A single lysine supplies the only positive charge in a largely helical patch that also holds glutamates, amide side chains, a tyrosine and two leucines. This is our binding site, on a response regulator from Runella, and our binder is a nanobody.

The target: MKNEKVNIFYIDDDADDRMLFEEALAEVDKSIALTALEDADELLYILDNPPPVPYLIFVDLNMPRKNGYQLLKEIKSNQSFRRFPVLILTTSAEEEAIENARLLGANAFITKPSNFASLKAILNKCLKLDWNIASPHGFVIGAN

The starting nanobody, numbered sequentially along its chain: EVQLVESGGGLVQAGGSLRLSCVASGIIDKNDLRAWYRQPPGNERDWVATILDDKTAYADSVKGRFTVSRDNAKNTLYLQMNSLEPEDTATYYCWDILLDIWGQGTLVTVSS

A model of the two together, with the target as the first chain:
């Protein structure tokens, strides 16, 4: 903490999902700032021009123009950005999506939950984890 | 512009082996993320394997039997398929995940 607000970045082109994420995060901890974006290139610009600096970056895989795989690769291949934990938050639960995200260096994979209570539980869990430790709870994170 | 062309498919008896090739034409990153998929007759495409640099991942159904590899000098991705089973019968596709470009596919038929 150390006098800085924790800032969470969330990239998803679906406005409803961004709204739900914002509401869930606020119920978990109102002191946490959220930077919600719909465009991968906008995120990359902000990362290259701090502040703000993300504590965690949540990325949806299914986005137009530059999808979440492309964004994940750009973040993790950049010497300045690869230190930021990137958590995939997406509707897919397919074996392929999980393994491709792992290969690209994602820190966790989360299938979007079907209800608001589960979303809050997942966010609370993610905020309590120590992301300086590789895979403290395994790669796939669920509400339970 | 980038194009992917698969080859090496054919008819093989159960227990046999085949090696598929996916040649990339055009300007391509030699360390790009590429994958093999397959579409069994009358079914949806299933993921088979992915390669990024020297790292690989495989679907559970093919682990230990299939090996993905790359020859950067030839811009070619390979899928070595061993211990083939009739359930491996499918059209096999190469996919460049980051460019979202698919090849035309190559048919593999495994007879019992």
């Amino acid at each position: 903490m150390k006098n800085e607000k924790v800032n969470i970045f969330y990239i998803d082109d679906d406005a409803d999902d961004r709204m739900l994420f914002e509401e869930a995060l606020a119920e978990v901890d109102k002191s946490i700032a959220l930077t919600a974006l719909e465009d991968a290139d906008e995120l990359l610009y902000i990362l290259d021009n701090p502040p703000p600096v993300p504590y965690l970056i949540f990325v949806d895989l299914n986005m137009p123009r530059k999808n979440g795989y492309q964004l994940l690769k750009e973040i993790k291949s950049n010497q300045s950005f690869r230190r930021f934990p990137v958590l995939i938050l997406t509707t897919s639960a397919e074996e392929e999506a999980i393994e491709n995200a792992r290969l690209l260096g994602a820190n966790a994979f989360i299938t979007k939950p079907s209800n608001f209570a589960s979303l809050k539980a997942i966010l609370n869990k993610c905020l309590k984890l120590d992301w300086n430790i590789a895979s403290p709870h395994g790669f796939v994170i669920g509400a339970n | 512009e980038v194009q992917l062309v698969e080859s090496g498919g054919g008819l093989v008896q159960a227990g046999g082996s085949l090696r598929l090739s996916c040649v990339a034409s055009g300007i391509i990153d030699k360390n790009d993320l590429r994958a093999w998929y397959r579409q069994p007759p009358g079914n949806e495409r299933d993921w088979v394997a992915t390669i990024l640099d020297d790292k690989t991942a495989y679907a559970d159904s093919v682990k230990g039997r299939f090996t993905v590899s790359r020859d950067n000098a030839k811009n070619t991705l390979y899928l070595q398929m061993n211990s083939l089973e009739p359930e491996d019968t499918a059209t096999y596709y190469c996919w460049d995940i980051l460019l979202d470009i698919w090849g035309q596919g190559t048919l593999v038929t495994v007879s019992s």

Every structure and binding outcome here comes from computation, not experiment.

At the start, the binder's framework residues Tyr37, Trp47 and Asp60 meet the target's Glu95, Glu96 and Glu99. From the binding loops, CDR1 to CDR3, Leu33 and Leu52 rest on target Leu104, while Ile97 and Leu98 lie against target Tyr69. Each step mutates the best design so far, which we call the working design.

## Step 1: Two glutamates

Changing aspartate 32 to glutamate and threonine 50 to glutamate is predicted to hurt binding. Asp32 forms a salt bridge with target Lys73, and Thr50 hydrogen-bonds to target Asn100 beside Leu103. The variant cannot be placed reliably, so we can only suspect that a longer, charged side chain fits Thr50's niche poorly.

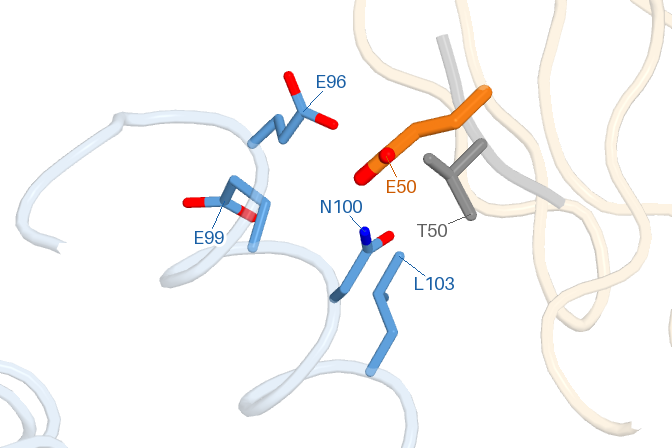
Threonine 50 to glutamate near target Asn100 and Leu103, with the old side chain gray, the new one orange and target residues blue. The close-ups each come from a single predicted structure, whose polar contacts are dashed; the text goes by what most predictions agree on, which may be fewer bonds.

## Step 2: Positions 29, 31 and 58

The binder with aspartate 29 to serine, asparagine 31 to phenylalanine and tyrosine 58 to glutamate is predicted to be comparable to the working design. Phe31 leans on target Lys73, which Asn31 only grazes, but Ser29 makes no lasting contact and position 58 stays peripheral. We keep the starting sequence.

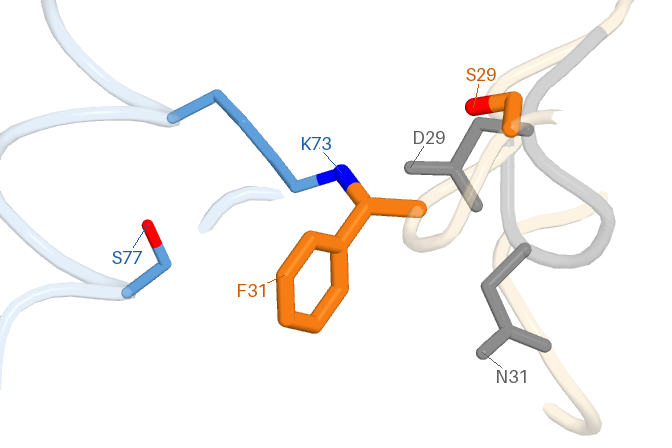
Asparagine 31 to phenylalanine and aspartate 29 to serine, with target Lys73 and Ser77.

## Step 3: Arginine and tyrosine

Consider leucine 33 to arginine with tryptophan 95 to tyrosine, which tends to worsen predicted binding. The binder's Trp95 only brushes target Glu96, whereas Leu33 makes a hydrophobic contact with target Leu104. A charge may be unwelcome there, though no trustworthy complex emerges to show it.

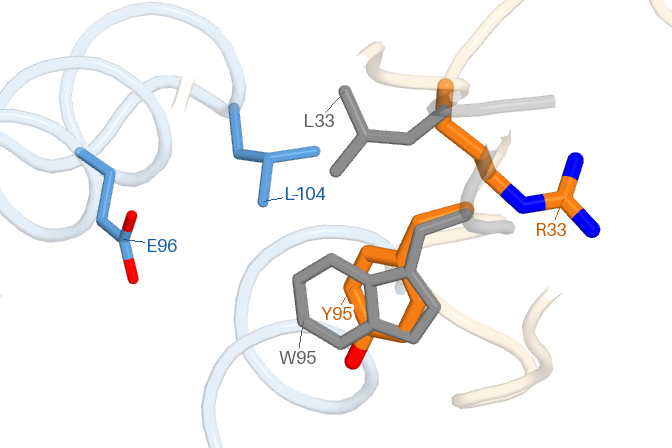
Leucine 33 to arginine and tryptophan 95 to tyrosine, with target Glu96 and Leu104.

## Step 4: Neighbors in CDR3

Changing isoleucine 97 to tyrosine and leucine 98 to aspartate helps predicted binding. Tyr97 keeps the contact with target Tyr69 and adds hydrogen bonds to Glu96 and Asn100, plus a backbone bond to Gln70. Asp98 retains its own backbone bond to target Gln70 and trades leucine's packing for a salt bridge with Lys73. Both plausibly suit these polar partners, and we carry both forward.

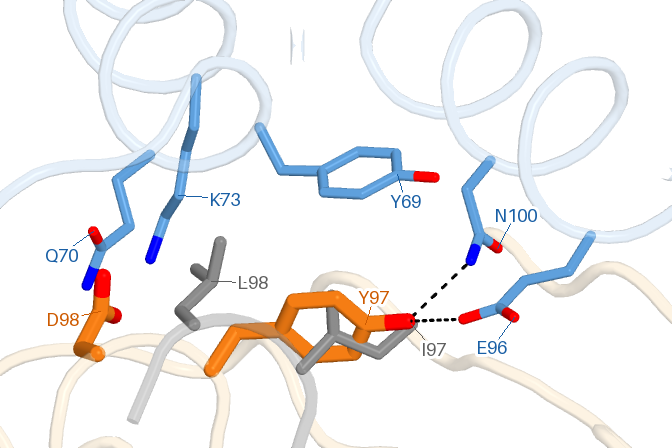
Isoleucine 97 to tyrosine and leucine 98 to aspartate, with target Tyr69, Gln70, Lys73, Glu96 and Asn100.

## Step 5: A mutation in each loop

With leucine 33 to tyrosine, tyrosine 58 to glutamate and aspartate 98 to asparagine, the binder is predicted to be far weaker than the working design. It finds no dependable orientation. Asparagine lacks the charge that pairs with target Lys73, and tyrosine may crowd target Leu104. Glu58, tolerated in step 2, is a less likely cause.

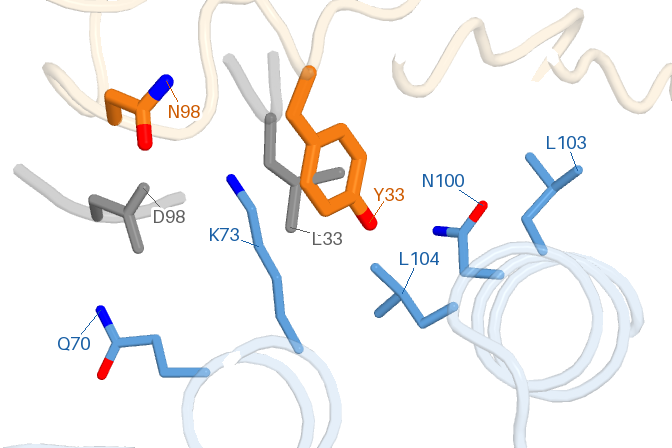
Leucine 33 to tyrosine and aspartate 98 to asparagine, with target Gln70, Lys73 and Leu104.

## Step 6: Glycine and lysine

Take aspartate 32 to glycine with tyrosine 97 to lysine, which sharply worsens computed binding. Asp32 now hardly reaches target Lys73, but Tyr97 engages target Tyr69, Glu96 and Asn100. The new arrangement is uncertain; losing that ring and hydroxyl is a likely cost, and glycine may also loosen CDR1.

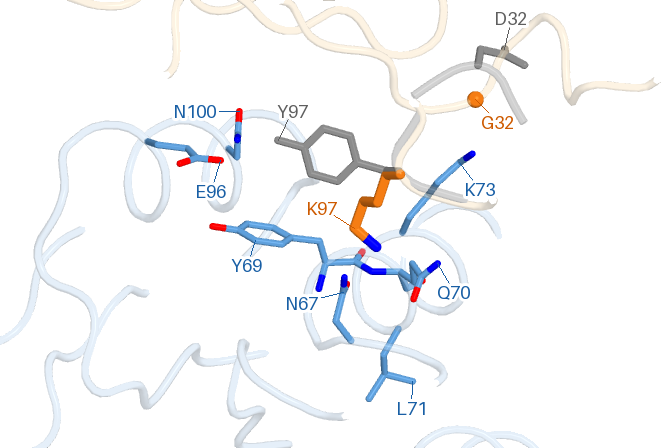
Tyrosine 97 to lysine and aspartate 32 to glycine, overlaid on the earlier pose, with target Tyr69, Lys73, Glu96 and Asn100.

## Step 7: Positions 33, 50 and 98

Changing leucine 33 to proline, threonine 50 to asparagine and aspartate 98 to glycine is expected to hurt binding badly. The original residues hold target Leu104, Asn100 and Lys73, respectively, and proline and glycine also alter backbone flexibility. Without a credible complex, we cannot apportion the damage.

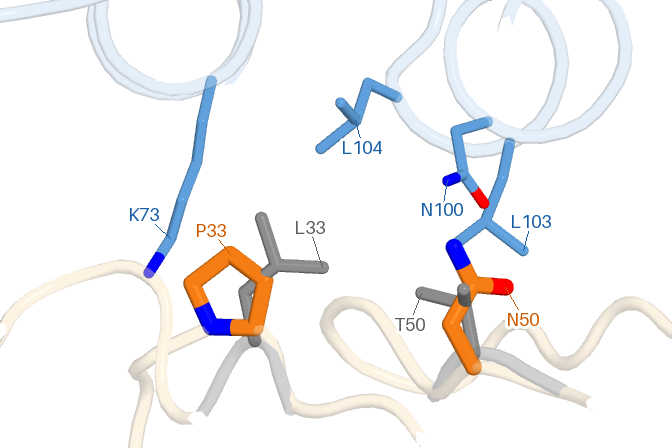
Threonine 50 to asparagine and leucine 33 to proline, overlaid on the earlier pose, with target Asn100, Leu103 and Leu104.

## Step 8: Two leucines

The binder with leucine 33 to methionine and leucine 52 to tyrosine is predicted to be far stronger than the working design. Flexible Met33 reaches target Asn100 as well as Leu104. Tyr52 keeps target Leu103 and Leu104 covered and extends to Lys73, which also gains a backbone hydrogen bond from binder Asn31. Broader packing may explain the gain, and we adopt the pair.

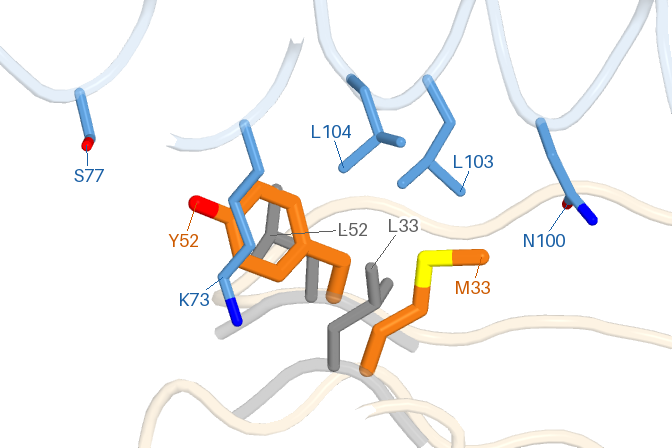
Leucine 52 to tyrosine and leucine 33 to methionine, with target Lys73, Asn100, Leu103 and Leu104.

## Step 9: Lysine at 52

Consider tyrosine 52 to lysine, which greatly worsens predicted binding. The ring lying across target Lys73, Leu103 and Leu104 is gone, and no convincing placement remains. A positive charge here would plausibly repel the target's lysine.

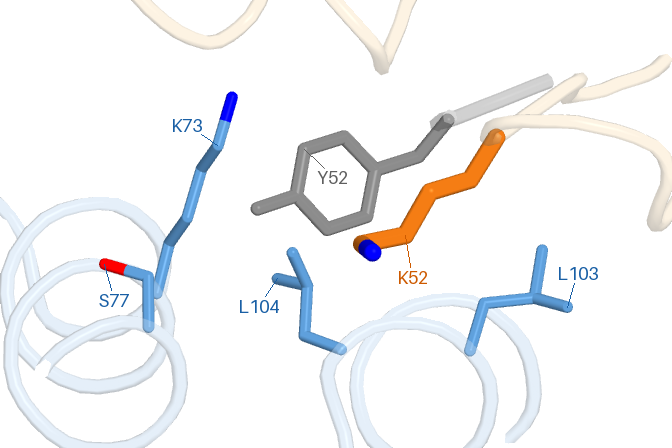
Tyrosine 52 to lysine, with target Lys73, Leu103 and Leu104.

## Step 10: Leucine at 34

Changing arginine 34 to leucine is predicted to help binding. Neither side chain touches the target consistently, so the contacts do not explain this result. Leu34 joins the working design.

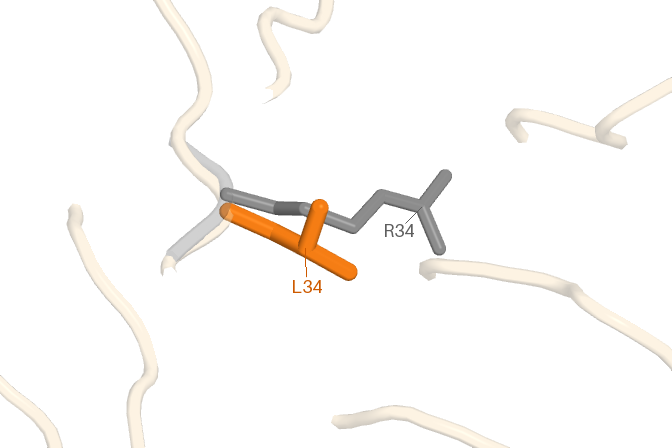
Arginine 34 to leucine, with no target residue near enough to draw.

## Step 11: Positions 57, 58 and 98

With alanine 57 to lysine, tyrosine 58 to asparagine and aspartate 98 to lysine, the binder is modelled as far weaker than the working design. Ala57 and Tyr58 only skim the target, while Asp98 pairs with target Lys73. Reversing that charge is the natural suspect, but the variant's geometry is unresolved.

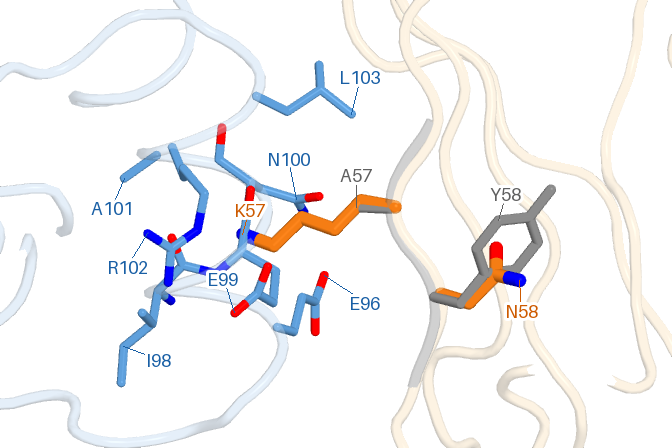
Alanine 57 to lysine and tyrosine 58 to asparagine, overlaid on the earlier pose, with target Glu99, Arg102 and Leu103.

## Step 12: Aromatics in CDR2

Now take tyrosine 52 to tryptophan with lysine 55 to tyrosine, which tends to leave predicted binding alone. Trp52 meets the same target residues as Tyr52, and Tyr55 settles against target Leu103, which Lys55 only brushes. The added bulk brings no evident benefit, so we keep neither.

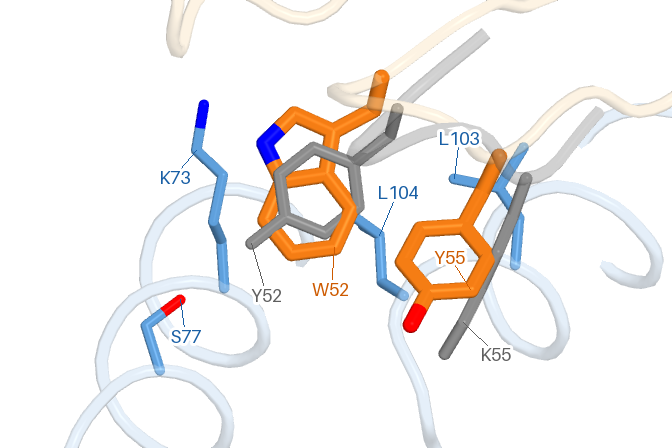
Tyrosine 52 to tryptophan and lysine 55 to tyrosine, with target Lys73, Leu103 and Leu104.

## Step 13: Positions 32, 52 and 58

Changing aspartate 32 to asparagine, tyrosine 52 to serine and tyrosine 58 to valine helps computed binding. Ser52 gives up the ring's packing and hydrogen-bonds to target Lys73, whose salt bridge switches from binder Asp98 to Asp53. Perhaps the small serine makes room for that pairing. Asn32 and Val58 have little or no target contact, but their effects are not isolated, and all three go forward.

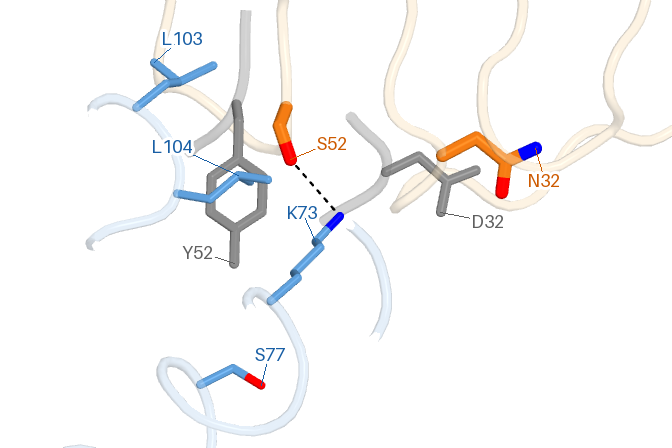
Tyrosine 52 to serine and aspartate 32 to asparagine, with target Lys73, Leu103 and Leu104.

## Step 14: Three starting residues revisited

The binder with methionine 33 to leucine, serine 52 to leucine and tyrosine 97 to isoleucine is predicted to be far weaker than the working design. Positions 33 and 97 both lose target Tyr69, and isoleucine cannot make tyrosine's hydrogen bonds. Leu52 touches target Leu104 instead of bonding to Lys73, whose salt bridge returns from binder Asp53 to Asp98.

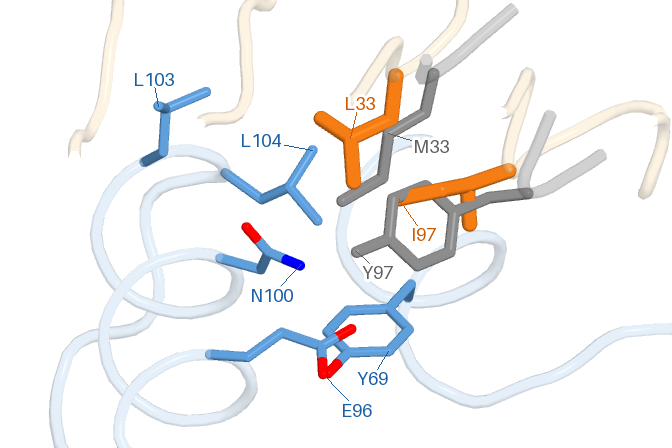
Methionine 33 to leucine and tyrosine 97 to isoleucine, with target Tyr69, Glu96, Asn100 and Leu104.

## Step 15: Phenylalanine at 97

Consider tyrosine 97 to phenylalanine, which severely worsens predicted binding. Only a hydroxyl is removed, yet the hydrogen bonds to target Glu96 and Asn100 vanish, along with the packing against Tyr69. Binder Ser52 and Asp53 also release target Lys73, suggesting that this hydroxyl helps seat the wider interface.

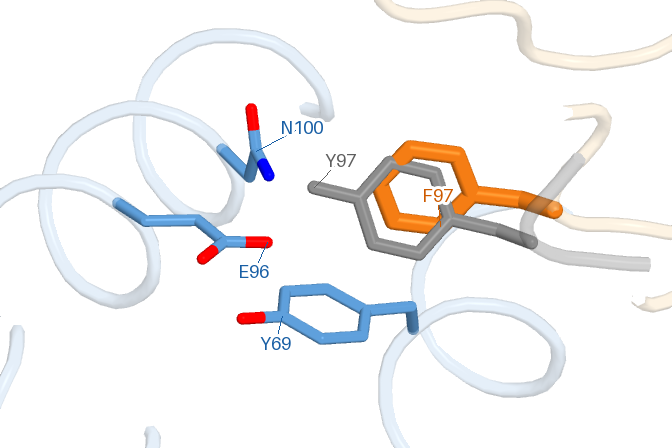
Tyrosine 97 to phenylalanine, with target Tyr69, Glu96 and Asn100.

## Step 16: Serine and methionine

Changing threonine 50 to serine and serine 52 to methionine is predicted to hurt binding greatly. Ser50 still bonds to target Asn100 but loses threonine's packing. Met52 spreads over target Lys73, Leu103 and Leu104, and the salt bridge shifts from binder Asp53 to Asp98. Tyr97 loses its hydrogen bonds, which the new packing apparently cannot offset.

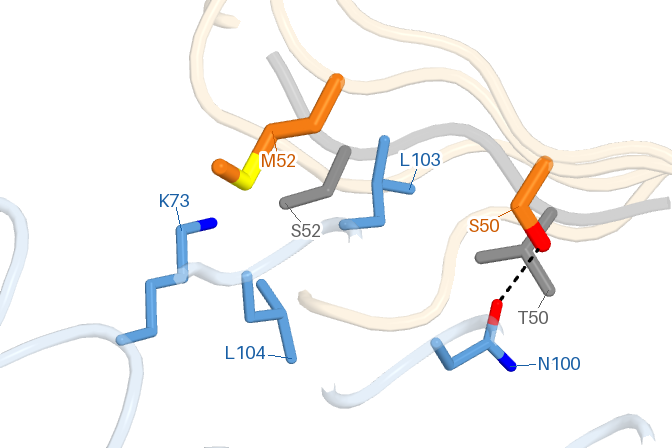
Serine 52 to methionine and threonine 50 to serine, with target Lys73, Asn100, Leu103 and Leu104.

## Step 17: Positions 53, 55 and 97

With aspartate 53 to leucine, lysine 55 to aspartate and tyrosine 97 to isoleucine, the binder is expected to be far weaker than the working design. These mutations remove the charge paired with target Lys73, the long chain resting on Leu103, and the hydroxyl bonded to Glu96 and Asn100. No reliable complex results, and step 15 suggests that losing Tyr97 could alone cause a large drop.

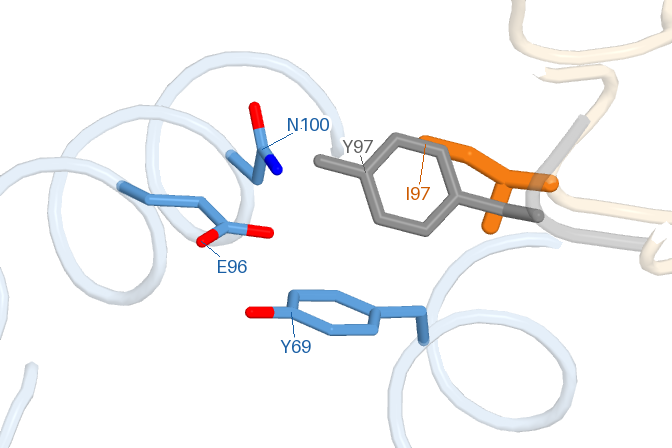
Tyrosine 97 to isoleucine, with target Tyr69, Glu96 and Asn100.

## What this target wants

The best design comes from step 13 and is predicted to bind far better than the start. It carries the new residues Asn32, Met33, Leu34, Ser52, Val58, Tyr97 and Asp98.

Its sequence: EVQLVESGGGLVQAGGSLRLSCVASGIIDKNNMLAWYRQPPGNERDWVATISDDKTAVADSVKGRFTVSRDNAKNTLYLQMNSLEPEDTATYYCWDYDLDIWGQGTLVTVSS

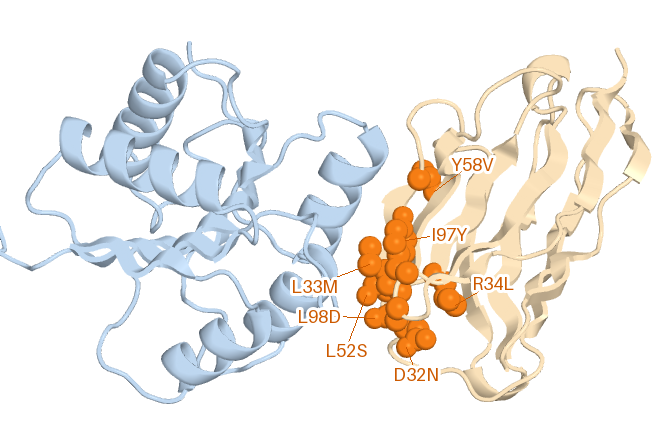
The whole final complex, with the target pale blue, the binder pale orange and side chains that differ from the start as orange spheres.

The predictions most clearly favor tyrosine at binder position 97, with its ring against target Tyr69 and its hydroxyl serving Glu96 and Asn100. They also favor a flexible, hydrophobic methionine at 33 over target Tyr69, Asn100 and Leu104, and threonine at 50 to both bond and pack at target Asn100, although neither position is tested alone. Framework Tyr37 and Trp47, never varied, cover the target's glutamates, and Leu34 is preferred without any steady contact.

For target Lys73, the predictions favor an acidic partner, best supplied here by binder Asp53 beside a small, polar Ser52, while Asp98 hydrogen-bonds to target Gln70. An aromatic ring at 52 is a workable alternative. They argue against lysine at 52, probably against positive charge at 33 or 98, and against gaining hydrophobic contact at the expense of Tyr97's hydrogen bonds.